Mutating a minibinder against a histidine phosphatase family protein

An arginine at the end of the first strand marked the binding site on the target, a histidine phosphatase family protein from Paenibacillus. A strand, a loop and a helix of a 68-residue minibinder all converged on it. All structures and outcomes here were computed rather than measured, and real binding may differ.

Target sequence: MQIFLIRHGDPDYSIDDLTEFGHQEAAALGKRMASIGLDELYASPLGRAQTTASYVAKETELVIQTEPWTCELDWTGVMLDGQMAPIWDSPGEHISELSSGKREWSDQTDHWLKQEEYRLRFSELQAASDQFLLSHHFKREDGLYRILEPSTKKIGVVCHGGFGRILACSKLGNDDLV

Starting binder: QEYSKIKLYIDSMSENVDKEELLEEARIFINLLVSEKQPLDVTLIKGNGETKRYRVYKKDGKYIIEEL

Structure prediction before any mutation:
């Protein structure tokens, strides 16, 4: 199975949609995904992702399947007791080069004040991702994805994975994004 | 021979996004798919069609990124 993780077009956050340039980007994306031969199309519920996916749907004739767990991940948007909690110093957000020429992600678990919230959000995202992959016949067992049924499908997921950002947007409206 | 039947492609839609920034944007999703026994092949796609291929795997509790 091939998974295409697709960034949404240039956003206009004031209207939860795309800029004029973002519409041009999404039009080019639609033609690119049709040329690739996408089999299934998923998108975040956010307006900017839905608009981006609409260009892909037009060129591929696919139906957009909305997946709430794929919404834009922004760790600054956590509300605790009516207060905005900053989580933008999340662990593992930097790539460093090793002496071998290989690279690694820094493990940044030292920000203990935010650690519990990070682990809760990551656990929720992991559960949703595992359920999605299981629906495509990949089961997580002992830290592995076991292949229950082989697939050659090409699936597109229109969302935005921010640097170290996670947000459970399935329960959020357009006005509760940071 | 095949580490995983999942191949990840990351389409930035932009020519201006750095390849390391794309990997870091997708880090959480990559971390969901990678383990010590199951590496992941990742292809980054820029808006101009340029690609870069990586293998991501876990070793000694750390994620290692190898350019292919």
């Amino acid at each position: 199975m091939q998974i295409f993780l697709i960034r949404h077009g240039d956003p206009d956050y004031s209207i939860d949609d795309l800029t004029e340039f973002g519409h041009q980007e999404a039009a080019a994306l639609g033609k690119r995904m049709a040329s690739i031969g996408l089999d299934e199309l998923y998108a975040s519920p956010l307006g900017r992702a839905q608009t981006t996916a609409s260009y892909v749907a037009k060129e591929t004739e696919l139906v957009i399947q909305t997946e709430p767990w794929t919404c834009e991940l922004d760790w600054t948007g956590v509300m605790l007791d009516g207060q905005m909690a900053p989580i933008w110093d999340s662990p593992g957000e930097h790539i460093s080069e090793l002496s071998s020429g290989k690279r690694e992600w820094s493990d940044q678990t030292d920000h203990w004040l935010k650690q519990e919230e990070y682990r809760l959000r990551f656990s929720e995202l992991q559960a949703a991702s595992d359920q999605f992959l299981l629906s495509h016949h990949f089961k997580r067992e002992d830290g592995l994805y076991r292949i229950l049924e082989p697939s050659t499908k090409k699936i597109g997921v229109v969302c935005h994975g921010g640097f170290g950002r996670i947000l459970a947007c399935s329960k959020l409206g357009n006005d509760d994004l940071v | 021979q095949e580490y995983s039947k999942i191949k990840l492609y990351i389409d930035s839609m932009s020519e201006n996004v750095d390849k390391e920034e794309l990997l870091e944007e997708a880090r959480i999703f990559i971390n969901l798919l990678v383990s010590e026994k199951q590496p992941l092949d990742v292809t980054l796609i820029k808006g101009n069609g340029e690609t870069k291929r990586y293998r991501v795997y876990k070793k000694d509790g750390k994620y290692i990124i190898e350019e292919l």

That arginine was target R7. The binder's second strand paired with the target strand leading up to it, the binder's helix reached target W105 and F122, and its last strand paired with target R103 and W105. Each design was made from the best one so far, called the template. Residues belong to the binder unless marked as the target's.

1. In the I6K+S12Y design, the predicted hold on the target was far weaker. I6 had rested against target I3 and F138, while S12 had only grazed target R7. The mutant could not be placed reliably, so its contacts were unknown. A charge at the hydrophobic site of I6 was a plausible cause, although the tyrosine may have contributed. The starting binder remained the template.

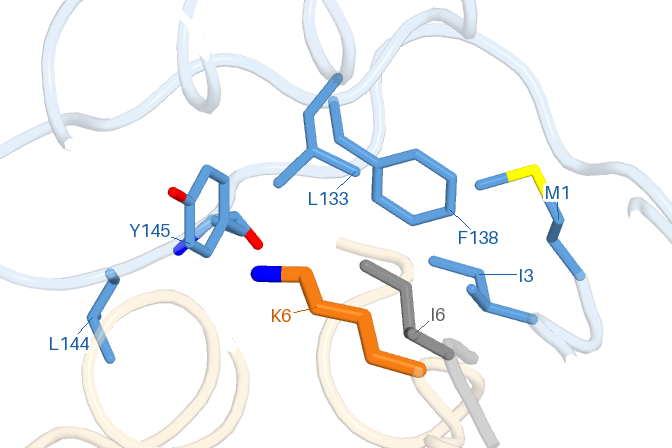
I6K, overlaid on the template's pose near target I3 and F138, with the old side chain gray, the new one orange and target residues blue. Only one of the repeated predictions is pictured each time, with dashes for its possible hydrogen bonds; the text counts only contacts that most of the models share.

2. Modelled binding after A26V+S35Y was on par with that of the template. Valine lost the faint contact of A26 with target L5. Y35 leaned on target L144, replacing the serine's hydrogen bond to the backbone of target G143. The binder shifted, and E20 lost its salt bridge to target R103. Gains and losses may have balanced, and neither mutation was kept.

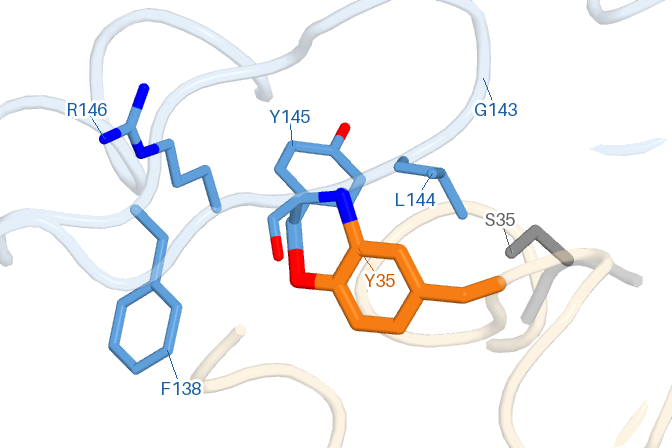
S35Y near target G143 and L144, with the template overlaid on the new pose.

3. Following E25G+I45R, the target was predicted to be bound less well than by the template. E25 had formed a salt bridge with target R7, whereas glycine offered only a backbone hydrogen bond to target G162. Position 45 stayed at the fringe of the interface. Losing the charge pair and putting flexible glycine in a helix probably both hurt. The template stood.

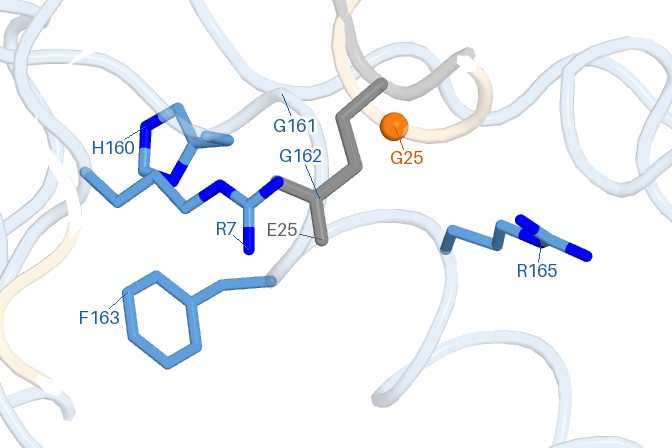
E25G beside target R7, G161 and G162.

4. The L32S+Q38F design was expected to bind less tightly than the template and was set aside. L32 had nestled among target F122, L125 and Q126, but in the shifted complex serine merely brushed target A168 and C169. F38 kept none of the glutamine's contacts with target L144 and Y145, including a hydrogen bond that its side chain could not make. Either loss could explain the result.

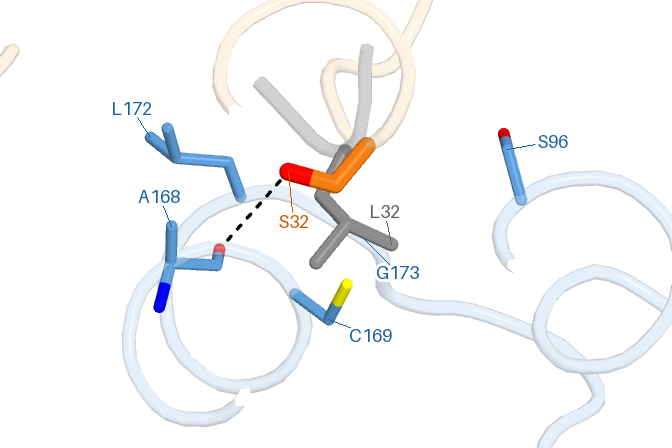
L32S near target A168 and C169, with the template overlaid on the new pose.

5. The binder carrying K5M+I6W roughly matched the template in predicted binding. W6 retained target I3 and F138 and also reached target L133 and Y145, suggesting room for a large hydrophobic group. M5, however, lost the lysine's backbone hydrogen bond to target M1 and its contact with target I147. The effects may have cancelled, and the template was unchanged.

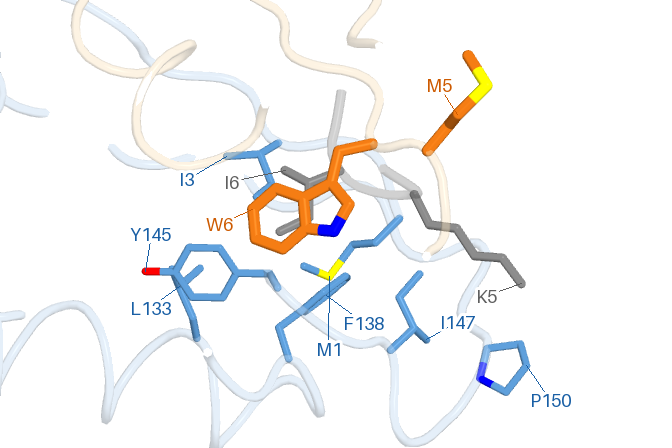
K5M+I6W among target M1, I3, L133, F138, Y145 and I147.

6. In the M13Y+I28L design, the computed hold on the target was essentially unchanged. Like methionine, Y13 lay against target R7, E25 and L29, and it added target H8, G9 and a hydrogen bond to the backbone of target R7. Position 28 exchanged target W75, G164 and I166 for target F163 and L167. D11 meanwhile lost its backbone bond to target R7, perhaps offsetting any gain. Neither mutation was carried forward.

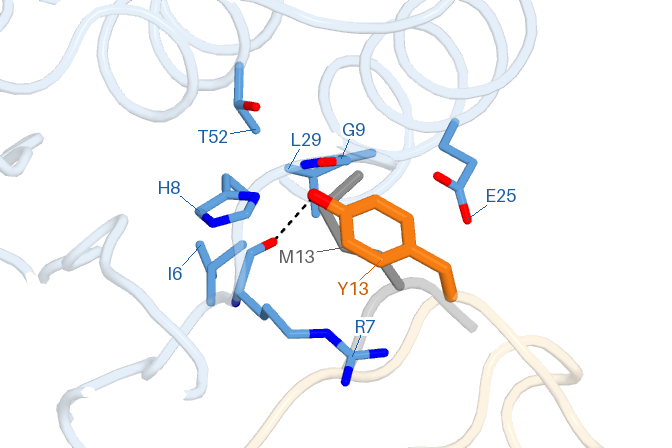
M13Y beside target R7, H8, G9, E25 and L29.

7. Predicted binding after K7L+D11I was better than that of the template. L7 preserved the backbone pairing with target M1 and I3 and added contact with target Q2. I11 gave up the aspartate's salt bridge to target R32 and backbone bond to target R7, but packed against target F4 as well as target I6. Nonpolar side chains appeared to suit this strand pairing, though neither mutation was tested alone. This design became the template.

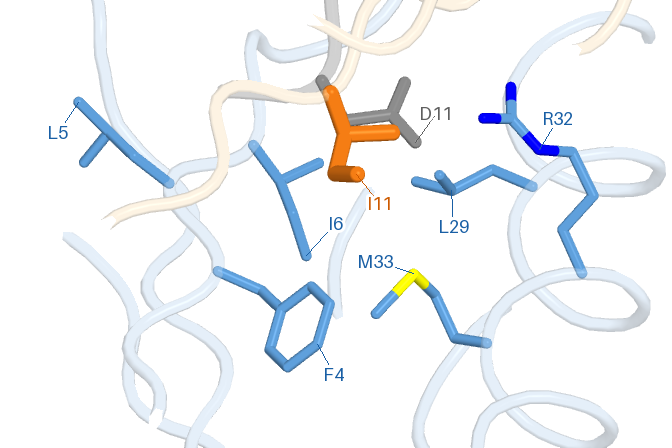
D11I beside target F4, L5, I6 and R32.

8. Following K5W+K37I, the target was expected to be bound far more weakly. W5 gained contact with target I147, but I37 lost the lysine's hydrogen bond to the backbone of target D142 and its packing against target L144. The binder also moved, separating E20 from target R103. Isoleucine cannot donate a side-chain hydrogen bond, which may have loosened this loop, although the bulky tryptophan could also have caused the movement. Both were discarded.

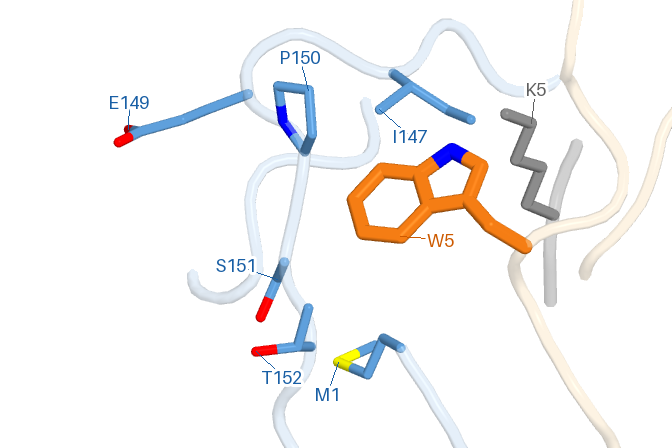
K5W near target M1 and I147.

9. The I10L+A26P design was predicted to bind far less tightly than the template, which was retained. Both original residues had only skimmed target L5, and the mutant gave no trustworthy arrangement to inspect. Proline lacks the backbone amide hydrogen that a helix uses, so distortion at position 26 seemed a likelier cause than the loss of such light contacts.

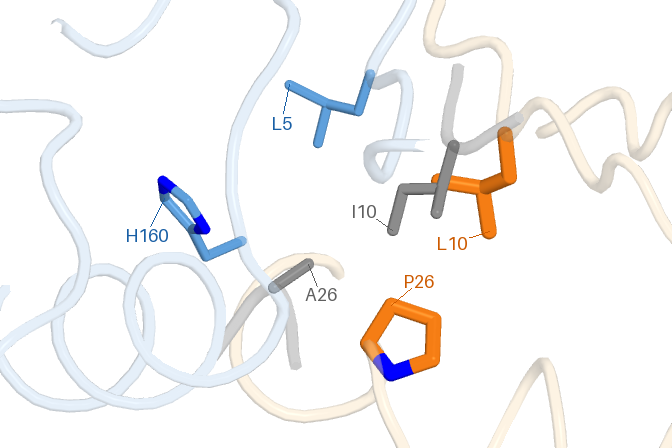
I10L+A26P near target L5 and H160.

10. The binder carrying E20Q+L23M fell short of the template in modelled binding. Neutral Q20 could not sustain the salt bridge to target R103. M23 kept target I95 and reached target W105, but R27 lost its contacts with target W105 and S106. The new packing apparently did not repay these losses, and the pair was dropped.

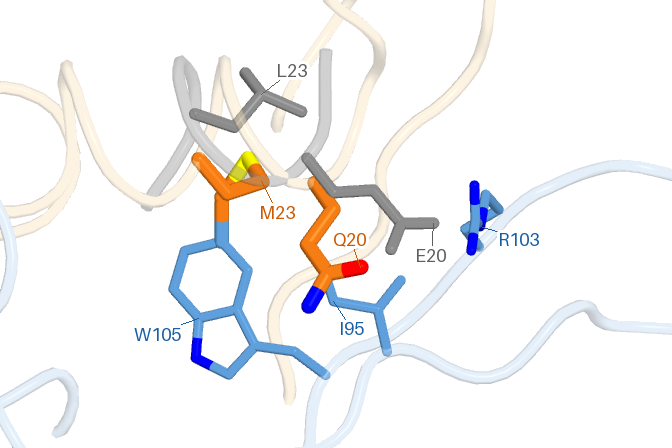
E20Q+L23M beside target I95, R103 and W105.

11. In the M13Y+A26Y design, the predicted hold on the target was stronger. Y13 added hydrogen bonds to the backbone of target R7 and G9. Where alanine had scarcely reached target L5, Y26 packed against it and hydrogen-bonded to the backbone of target R7. Since M13Y had brought no net gain alongside I28L, Y26 may have mattered more, filling space with its ring while offering a polar tip, but no design isolated it. Both tyrosines entered the template.

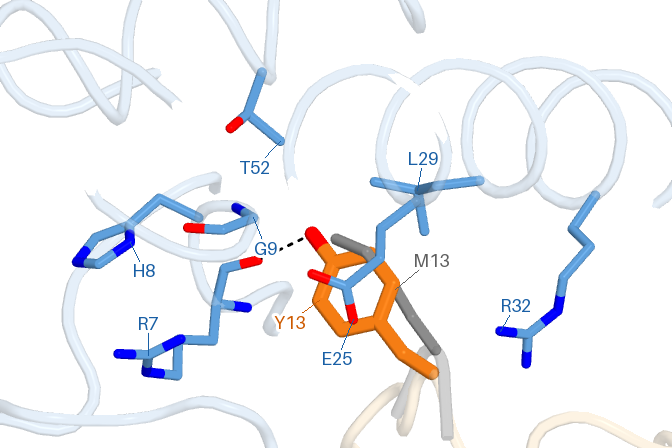
M13Y among target R7, H8, G9, E25 and L29.

12. Computed binding after I11R+E66A was far worse than that of the template. R11 kept the backbone bond to target L5 but lost the packing against target F4, I6 and M33, and brought a positive charge close to target R32. A66 lost the salt bridge and packing with target K102. Both changes probably worked against the target's basic side chains, and neither was kept.

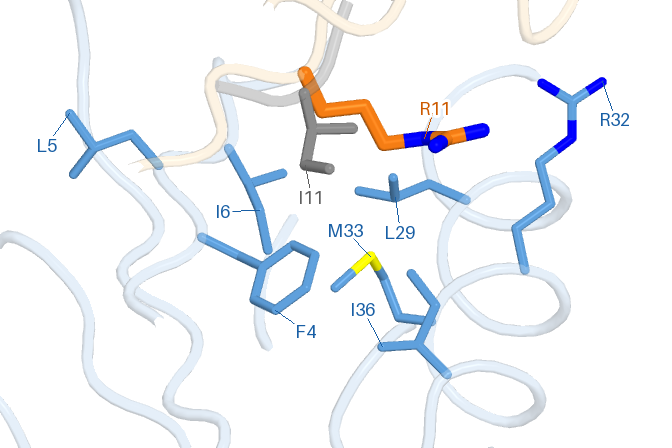
I11R near target F4, I6, R32 and M33.

13. Following I10F+Y13K, the target was predicted to be bound far less well. F10 lost the isoleucine's contact with target L5. K13 gave up the tyrosine's hydrogen bonds and broad packing and sat near the like-charged target R7, and the binder shifted. Repulsion at position 13 and a poorly fitting ring at position 10 were both plausible causes. The template stayed as it was.

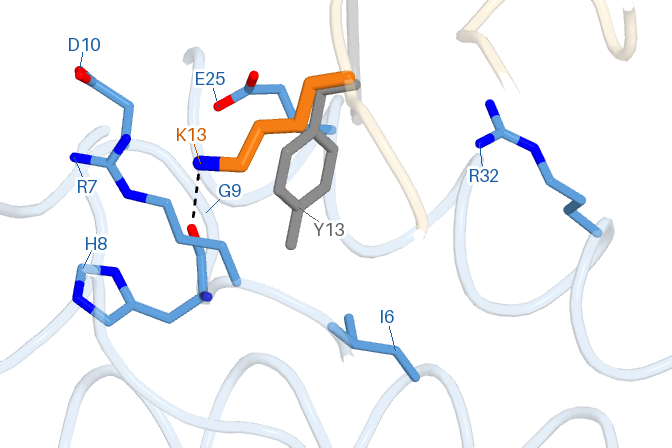
Y13K near target R7, H8, G9 and E25.

14. The E25W+I65R design was expected to bind far less tightly than the template and was not pursued. W25 lay against target R7, G161 and F163 but could not replace the salt bridge, echoing the loss with E25G. R65 lost the packing against target I95, R103 and W105, along with the backbone pairing to target R103. The design therefore seemed to weaken separate anchors on the helix and the last strand.

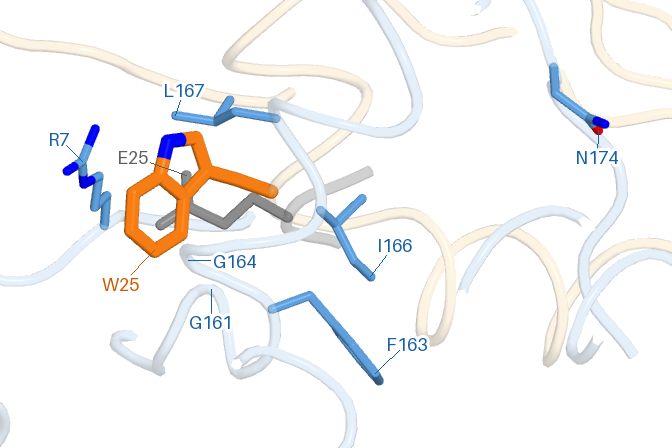
E25W beside target R7, G161 and F163.

15. The binder carrying S4Y+I28K underperformed the template in predicted binding. S4 had fitted against target F138 and I147 and paired with the backbone of target Y145, whereas Y4 made only glancing contacts. Position 28 moved from target F163 to target L73. Tyrosine may have been too large for its site, and lysine too polar for its neighbors. Both were left behind.

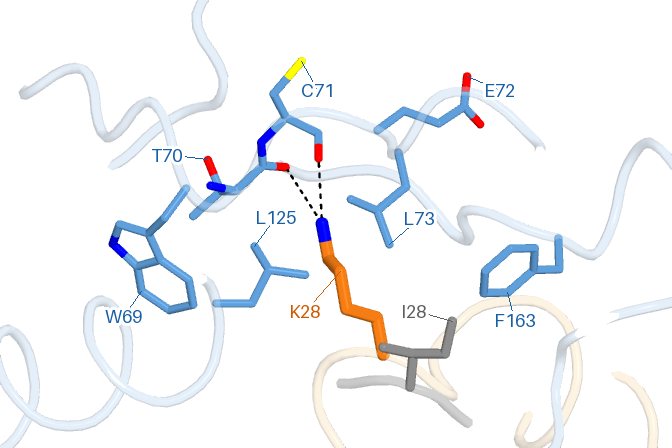
I28K near target L73 and F163.

16. In the E2D+E15R design, the modelled hold on the target was stronger. E2 had hardly engaged the target, but D2 made a backbone hydrogen bond with target I147. E15 had lacked a stable partner, while R15 lay against target F21 and formed a hydrogen bond through the backbone with target E25. Nearby, I11 regained its backbone bond to target R7 as Y13 lost its own bond there. Arginine plausibly suited this aromatic and acidic patch, though the two mutations' shares were unresolved. Both were kept.

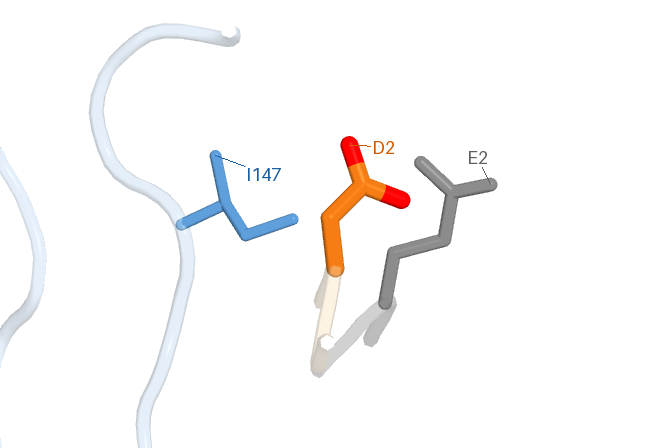
E2D beside target I147.

Design 16 was the best overall, with far better predicted binding than the starting binder. It carried E2D+K7L+D11I+M13Y+E15R+A26Y.

Final binder: QDYSKILLYIISYSRNVDKEELLEEYRIFINLLVSEKQPLDVTLIKGNGETKRYRVYKKDGKYIIEEL

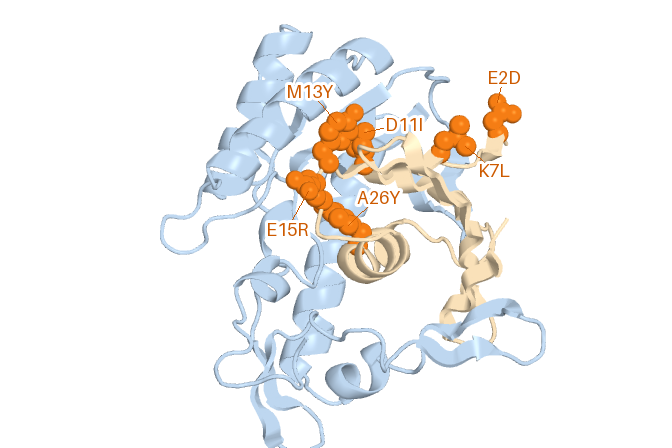
The final complex, with the target pale blue, the binder pale orange and the side chains that differ from the start as orange spheres.

The predictions favored a binder that paired positions 7 to 11 with the target's first strand, with hydrophobic side chains at 6, 7, 10 and 11. Around target R7, they favored glutamate at 25 for the salt bridge and tyrosines at 13 and 26 for packing, with Y26 also bonding to the target backbone. Arginine at 15, near target F21, was favored together with aspartate at 2. The rest of the modelled interface relied on leucine at 32 against target F122 and L125, isoleucine at 65 against target W105, and glutamates at 20 and 66 near target R103 and K102. A small residue at 4 and hydrogen-bond donors at 37 and 38 suited the target segment from D142 to I147.

Because mutations came in pairs, the features to avoid remained inferences. The predictions disfavored designs with positive charge at 11 or 13, beside the target's arginines, or at the hydrophobic positions 6, 28 and 65. They also disfavored those that put proline or glycine in the helix or removed its salt bridges to target R7 and R103.